The target is cytochrome C biogenesis protein CcdA.

Target sequence: MKTYIQISTTTETKEQAQKIAQFLVEKKLAACVQINGPIESTYRWKGKVETSNEWLCLIKTREDLFDIVEAAIKKMHSYETPEIIAVQIIKGSKEYLNWLDAETDNL

Starting nanobody (VHH), numbered sequentially along the chain: QLQLVESGGGLVQAGGSLRLSCTASGSVGAMGWFRQGPGKEREFVAYIFVDDNDGYYADSVKGRFTISRDNAKNTLYLQMNSLKSEDTAVYYCAAYALSLNGRRVWGKGTRVTVSS

Here is the predicted structure of the unmutated complex.
């Protein structure tokens, strides 16, 4: 049974998000990357509460590609500890999931 | 049908080095290494795209392992340095098949044992 996921990560700039999105789609590691931003993030980092503007990437892919996608994001990401989390896509339209499969065949 | 043949595994002392090889019988767009330790699930080690000189690594092996490819020999390499007992595993070569729903094609694996 195939499992699909949406991976989220955030970047400091839109250009960084665009580079991640372009790479993942071109290499067929993701079918689609949606970029939303700017978003305002509040978080604790090294003992201080910080607020910053970020750009959110929503990455649609297969679960079995998670580890490769994670490695790619970490290589391209400017953050020491980037957000890289996945949620399972429980249901999707048949046509959309068929398309997702087709666009993540990377050979 | 695409086939992947690994070699280079063996017994090595902690701190030592090994180089694994994997030869593909046909065209691939990307190749990588996975490993499965005793009682563990198979885990990602490293990946490389045929059109890219850069390797992509799991955190556990960064700085110690180097993935590379010899295009003339259609062969993938994994140079493993500063080996630790935790690196003991069967190492599998993998490639993504273009025509079969994007499923990975696996080699039979080569065993690496790191002794103290």

All structures and outcomes here come from computed predictions of the interface, not from measurements.

The first trial makes the binder substitutions Tyr56His/Asn101Leu. Tyr56 rests against the target's helical residues Phe23, Ala71, Ala72 and Lys75, while Asn101 only grazes target Lys2 and Asp105. Predicted affinity falls relative to the starting design. The model cannot place the variant reliably, so its contacts are unknown, but the smaller, more polar histidine may cover this largely nonpolar patch poorly.

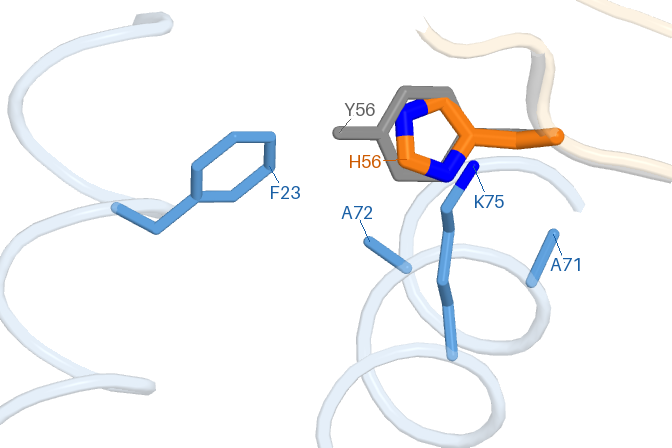
Tyr56His beside target Phe23, Ala71, Ala72 and Lys75, with the old side chain gray, the new one orange and target residues blue. Only one of the repeated predictions is pictured each time, with dashes for its possible hydrogen bonds; the description keeps to bonds found in a majority of the models.

Tyr56Asn/Leu98Phe changes the same tyrosine along with Leu98, which touches the target's terminal Leu107. This variant ranks worse than the start and has no dependable binding orientation. Asparagine lacks the broad face of an aromatic ring, although the bulkier residue at 98 could also be responsible.

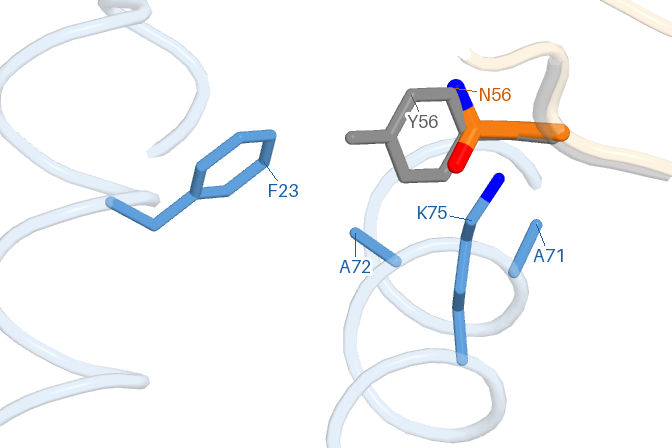
Tyr56Asn with target Phe23, Ala71, Ala72 and Lys75.

Next comes Tyr96Phe/Leu98Ile. Tyr96 lies against target Leu65, Asn106 and Leu107, sharing the last of these with Leu98. The pair is expected to reduce affinity. Removing a hydroxyl and moving a side-chain branch are conservative changes, yet the complex becomes uncertain, leaving no contacts to explain why.

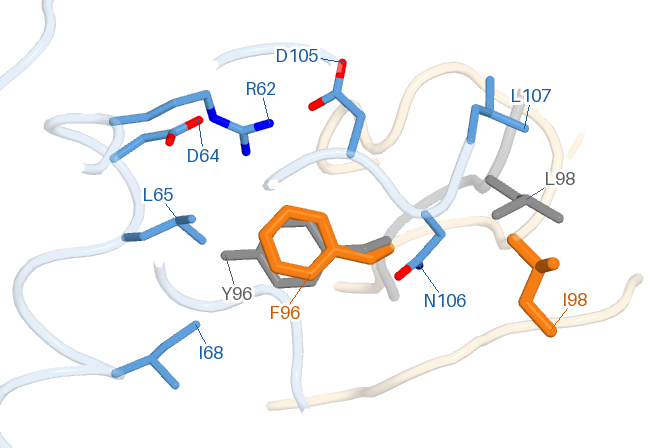
Tyr96Phe/Leu98Ile near target Leu65, Ile68, Asn106 and Leu107.

Val28Ile/Tyr56Asn/Ala95Leu enlarges two binder residues that have no consistent target contact and replaces the tyrosine beside target Phe23. By the model, the variant is less likely to bind than the start. Its placement is unresolved. Loss of the ring is again a plausible cause, and the two larger aliphatic side chains do not rescue the design.

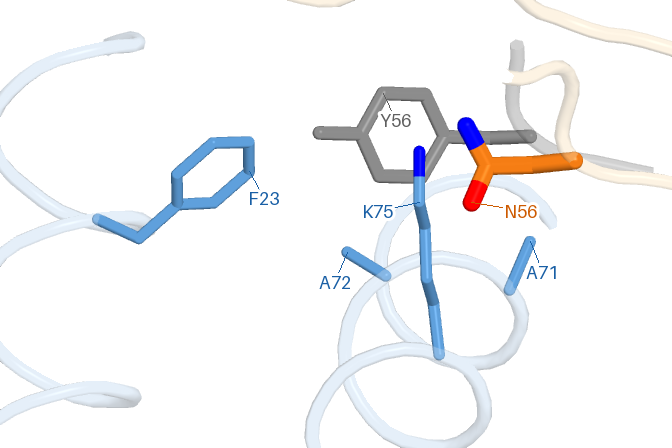
Tyr56Asn facing target Phe23, Ala71, Ala72 and Lys75.

In Asp54Glu/Gly102Asn/Arg104His, all three original residues meet the target. Asp54 leans on target Lys75, Gly102 hydrogen-bonds through its backbone to target Arg62, and Arg104 hydrogen-bonds to the backbone of target Asp64. Predicted affinity rises, making this the best design so far.

Glu54 adds a salt bridge to Lys75, probably helped by its longer reach. His104 both touches and hydrogen-bonds to Asp64, while Asn102 has no stable partner. Binder Val28, Leu98 and Arg103 also gain contacts with target Leu107, Asp105 and Lys2, respectively. The three substitutions share the credit and are all carried forward.

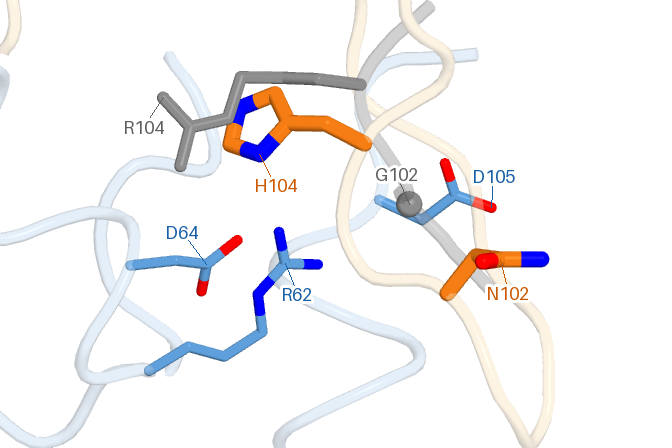
Arg104His and Gly102Asn with target Arg62, Asp64 and Asp105.

Leu100Gly/Arg103Asp is tried on that design. Leu100 has no regular target contact. Arg103 touches target Lys2, Arg62 and Asp64 and forms a salt bridge with target Asp101, with its positive charge close to that of Arg62. The pair is expected to enhance affinity, and both substitutions are kept.

Gly100 still has no partner and Asp103 only brushes Asp64, but binder Asn102 now settles against Lys2 and Arg62. Relief of charge repulsion may outweigh the lost salt bridge, or glycine may let the loop adjust.

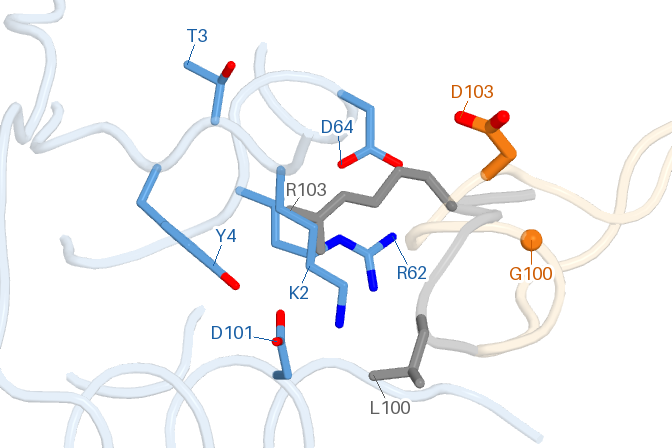
Arg103Asp and Leu100Gly near target Lys2, Arg62, Asp64 and Asp101.

Tyr47Leu/Tyr96Phe alters two tyrosines that meet target Ile68, with Tyr96 also reaching target Leu65 and Asn106. The result ranks far worse than the best design so far, and no trustworthy complex emerges. Both replacements are hydrophobic, which suggests that nonpolar character alone is not enough around Ile68.

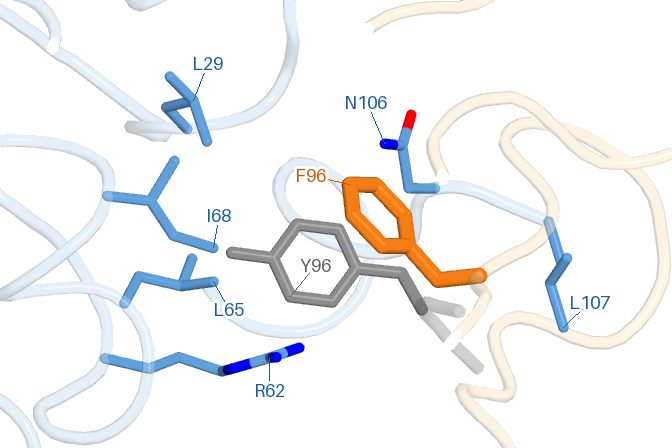
Tyr96Phe with target Leu29, Leu65, Ile68 and Asn106.

Asp52Trp/Ala97Trp/Asn102Phe introduces three aromatic side chains. Beforehand, Asp52 skims target Phe23 and Lys27, Ala97 touches target Leu107, and Asn102 sits against target Lys2 and Arg62. Predicted affinity falls sharply. The model finds no convincing fit, perhaps because so much added bulk crowds the interface or reshapes the binding loops.

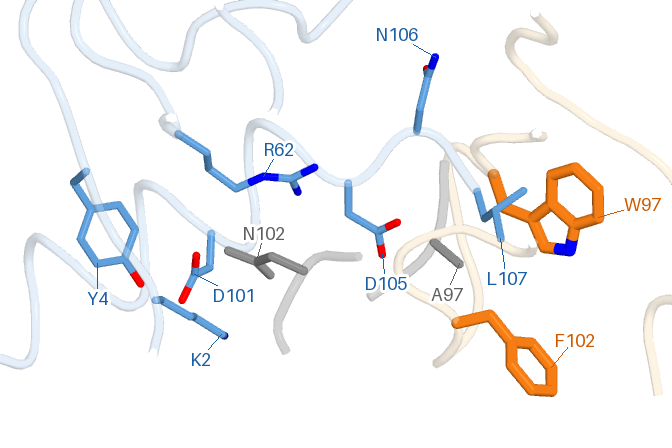
Asn102Phe and Ala97Trp near target Lys2, Arg62, Asn106 and Leu107.

Tyr56Asn/Ala97Gly/Asp103Ser shrinks the tyrosine on the target's helical patch, the alanine on target Leu107 and the aspartate just within reach of target Asp64. The combination is expected to hurt considerably.

Asn56 touches and hydrogen-bonds to target Lys75 but gives up Phe23, Ala71 and Ala72. Gly97 and Ser103 make only glancing contacts, and packing is lost elsewhere, including binder Phe44 on target Ile68. A hydrogen bond seems a poor exchange for the ring's coverage, though the other substitutions may contribute.

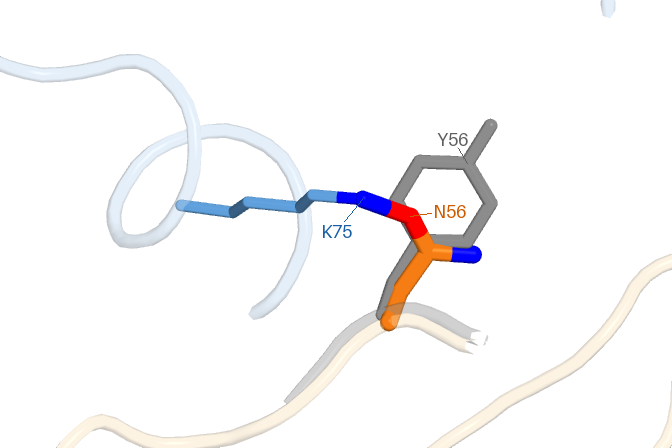
Tyr56Asn beside target Lys75.

With Tyr47Glu/Ala97Met, the residues replaced are those lying on target Ile68 and Leu107, respectively. The model makes this variant much less likely to bind. Glu47 still reaches Ile68, but Met97 merely grazes target Asn106, and binder Leu2, Val28 and Leu98 lose contacts with the target's C-terminal tail. A carboxylate against a hydrophobic side chain is probably costly, and methionine may not fit where alanine does.

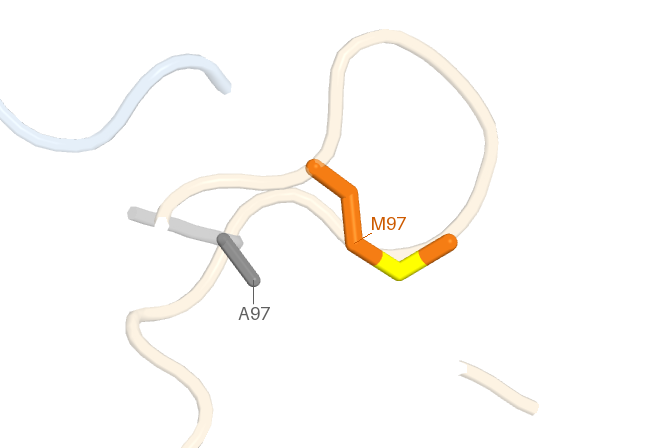
Ala97Met, with no target residue near enough to be drawn.

Glu54Arg/Tyr56His/Asn102Gly changes the salt-bridge partner of target Lys75, the ring beside that lysine, and the asparagine touching target Lys2 and Arg62. A large drop in predicted affinity follows. The new contacts cannot be assigned, but arginine would bring a positive charge toward Lys75 just as histidine reduces the neighboring nonpolar surface.

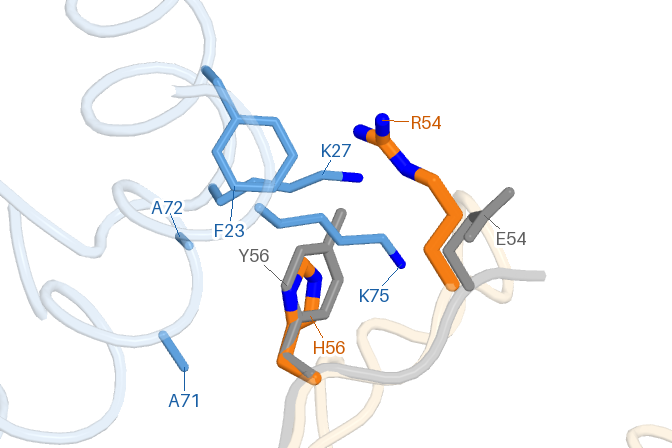
Tyr56His and Glu54Arg with target Phe23, Lys27, Ala71, Ala72 and Lys75.

In Tyr47Asn/Asp51Gln, the original tyrosine contacts target Ile68 and the aspartate forms a salt bridge with target Lys27. This pair ranks far worse, with no reliable bound arrangement. Either change could matter, since asparagine offers little hydrophobic surface and neutral glutamine cannot form an ion pair.

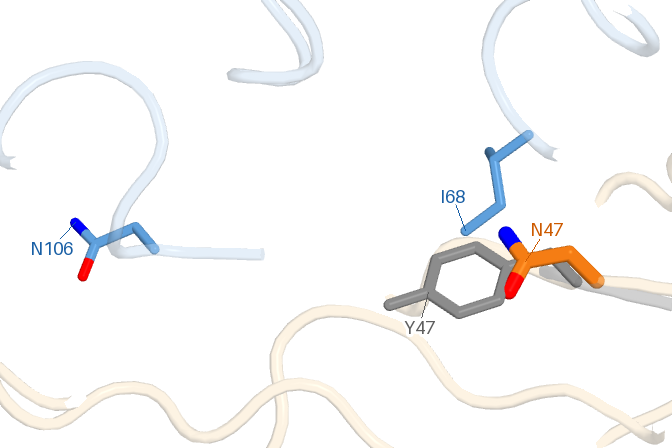
Tyr47Asn near target Ile68 and Asn106.

Asp51Trp/Ala97Leu puts larger hydrophobic residues in place of the partners of target Lys27 and Leu107. It is expected to reduce affinity greatly, and the binder's position becomes uncertain. The missing negative charge beside Lys27 is a likely cost, possibly compounded by crowding at binder position 97.

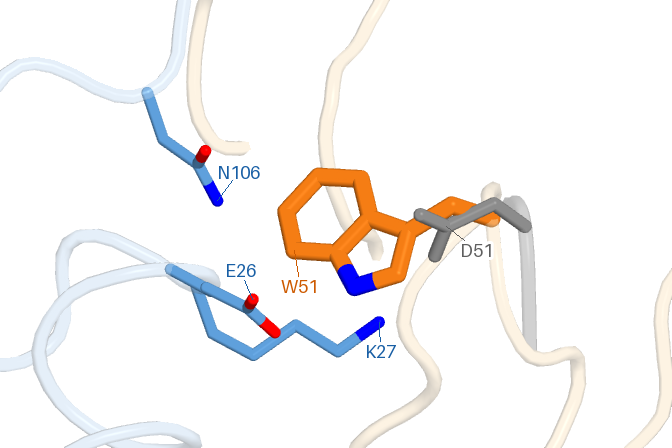
Asp51Trp with target Glu26, Lys27 and Asn106.

Gly29Arg/Tyr96Val replaces a glycine that scarcely reaches target Asn106 and the tyrosine lying on target Leu65, Ile68 and Asn106. Predicted affinity rises sharply, and both substitutions join the best design so far.

The binder shifts on the target. Arg29 lies along target Lys28 and forms a salt bridge with target Asp105, which Val96 also touches. Target Leu107 leaves binder Leu2, Val28 and Ala97 for Phe34, while binder Phe49 gains contact with target Phe23. One possible cost is that binder Asp59 approaches the like-charged target Glu70. The smaller valine may make room for the target's tail while arginine holds it, but neither substitution is tested alone.

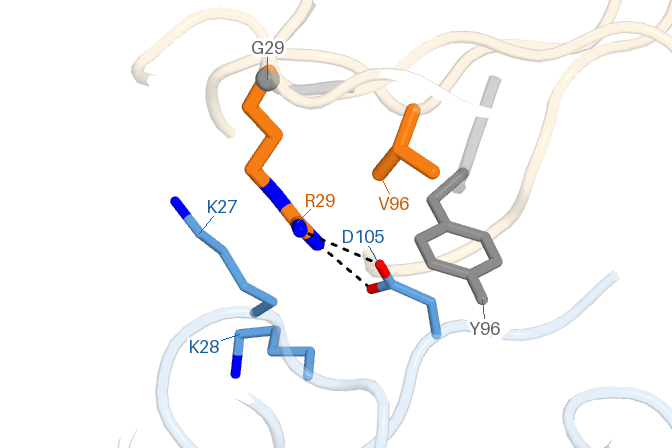
Tyr96Val and Gly29Arg near target Lys27, Lys28 and Asp105.

Asp52Leu/Tyr56Pro/Asn102Asp starts from this new arrangement. Asp52 lightly contacts target Phe23 and Lys27, and Tyr56 covers its usual patch. Asn102 now touches target Lys28, Thr104 and Asp105 and hydrogen-bonds to the target backbone at Ala102 and Asn106. The variant ranks worse.

Leu52 packs against Phe23 and Lys27, but Pro56 retains only target Ala71 and Ala72, and binder Gly55 loses its backbone hydrogen bond to target Lys75. Asp102 gains a salt bridge to Lys28, yet loses the Ala102 bond and sits near the negative Asp105. These costs plausibly outweigh the gains.

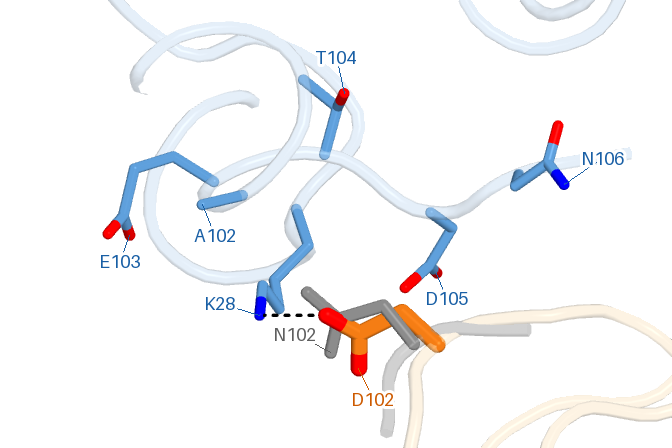
Asn102Asp among target Lys28, Ala102, Thr104, Asp105 and Asn106.

Arg29Tyr/Tyr47Gly exchanges the arginine that meets target Lys28 and Asp105 and the tyrosine on target Ile68. Binding becomes far less likely by the model, which settles on no clear complex. Tyrosine cannot reproduce the salt bridge and glycine has no side chain to cover Ile68, so both may contribute.

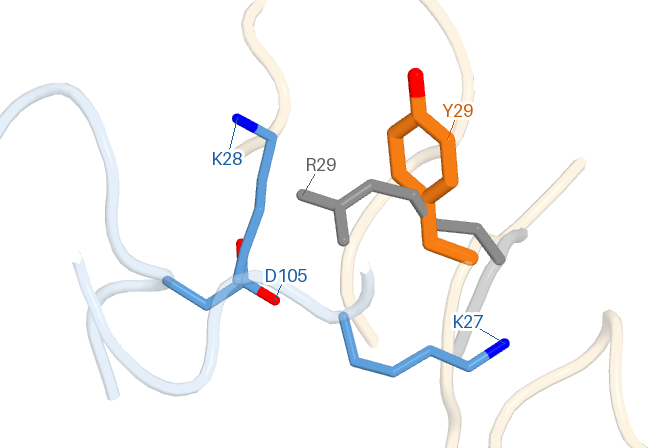
Arg29Tyr beside target Lys27, Lys28 and Asp105.

Gly55Asp/Asn102Val changes the glycine whose backbone bonds to target Lys75 and the asparagine that bonds to target Ala102 and Asn106. The pair is expected to hurt and is not kept.

Asp55 preserves the backbone bond and adds a salt bridge to Lys75, and binder Asp52 gains one with target Lys27. Val102 keeps the main-chain bond to Asn106 but loses target Ala102 and Asp105. Binder Arg29 and Glu54 also stop packing against target Lys28 and Lys75, respectively. Extra ion pairs apparently do not repay the lost packing and hydrogen bond.

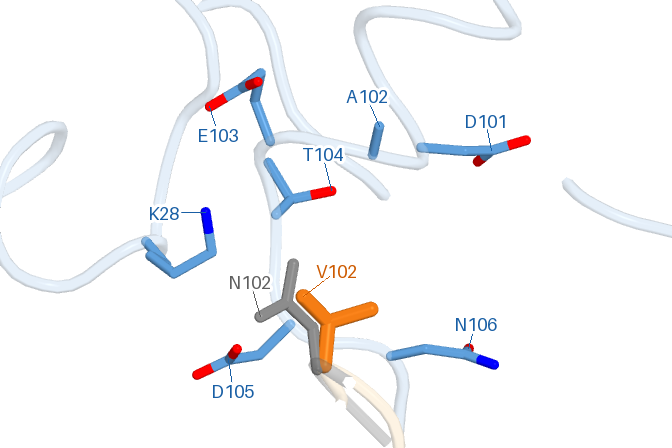
Asn102Val among target Lys28, Ala102, Thr104, Asp105 and Asn106.

The best design overall carries Gly29Arg/Asp54Glu/Tyr96Val/Leu100Gly/Gly102Asn/Arg103Asp/Arg104His. It ranks far better than the start, and its interface is predicted with confidence.

Final sequence: QLQLVESGGGLVQAGGSLRLSCTASGSVRAMGWFRQGPGKEREFVAYIFVDDNEGYYADSVKGRFTISRDNAKNTLYLQMNSLKSEDTAVYYCAAVALSGNNDHVWGKGTRVTVSS

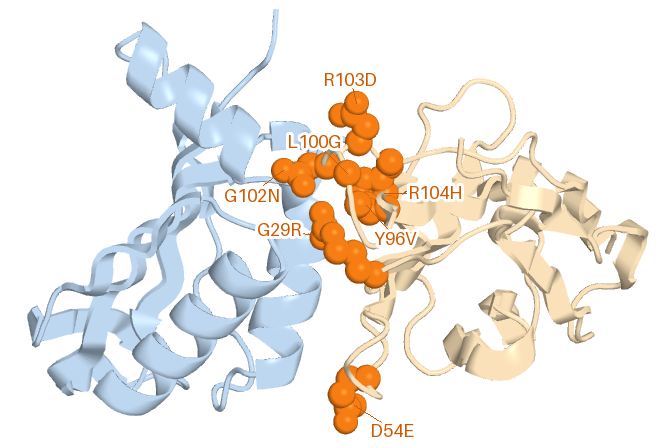
The whole final complex, with the target pale blue, the binder pale orange and side chains that differ from the start as orange spheres.

Against the target's helices, the predictions favor aromatic side chains: binder Tyr56 over Phe23, Ala71, Ala72 and Lys75, binder Phe44 and Tyr47 around Ile68, and binder Phe49 against Phe23 and Lys27. They also favor acidic partners for the nearby lysines, with binder Asp51, Glu54 and Asp59 pairing with target Lys27, Lys75 and Lys74, respectively.

At the target's tail, the favored combination is a positive Arg29 and a compact Val96, both meeting target Asp105. Binder Asn102, Asp103 and His104 hydrogen-bond to target Asn106, with the neutral Asn102 also reaching the backbone of target Ala102. The rings of binder Phe34, His104 and Trp106 lie against target Leu107.

Because substitutions always come in groups, the cautions are inferences. The predictions argue against trading binder Tyr47 or Tyr56 for smaller residues, removing the charges at 29, 51 or 54, enlarging Ala97, or adding salt bridges at the expense of existing packing and hydrogen bonds.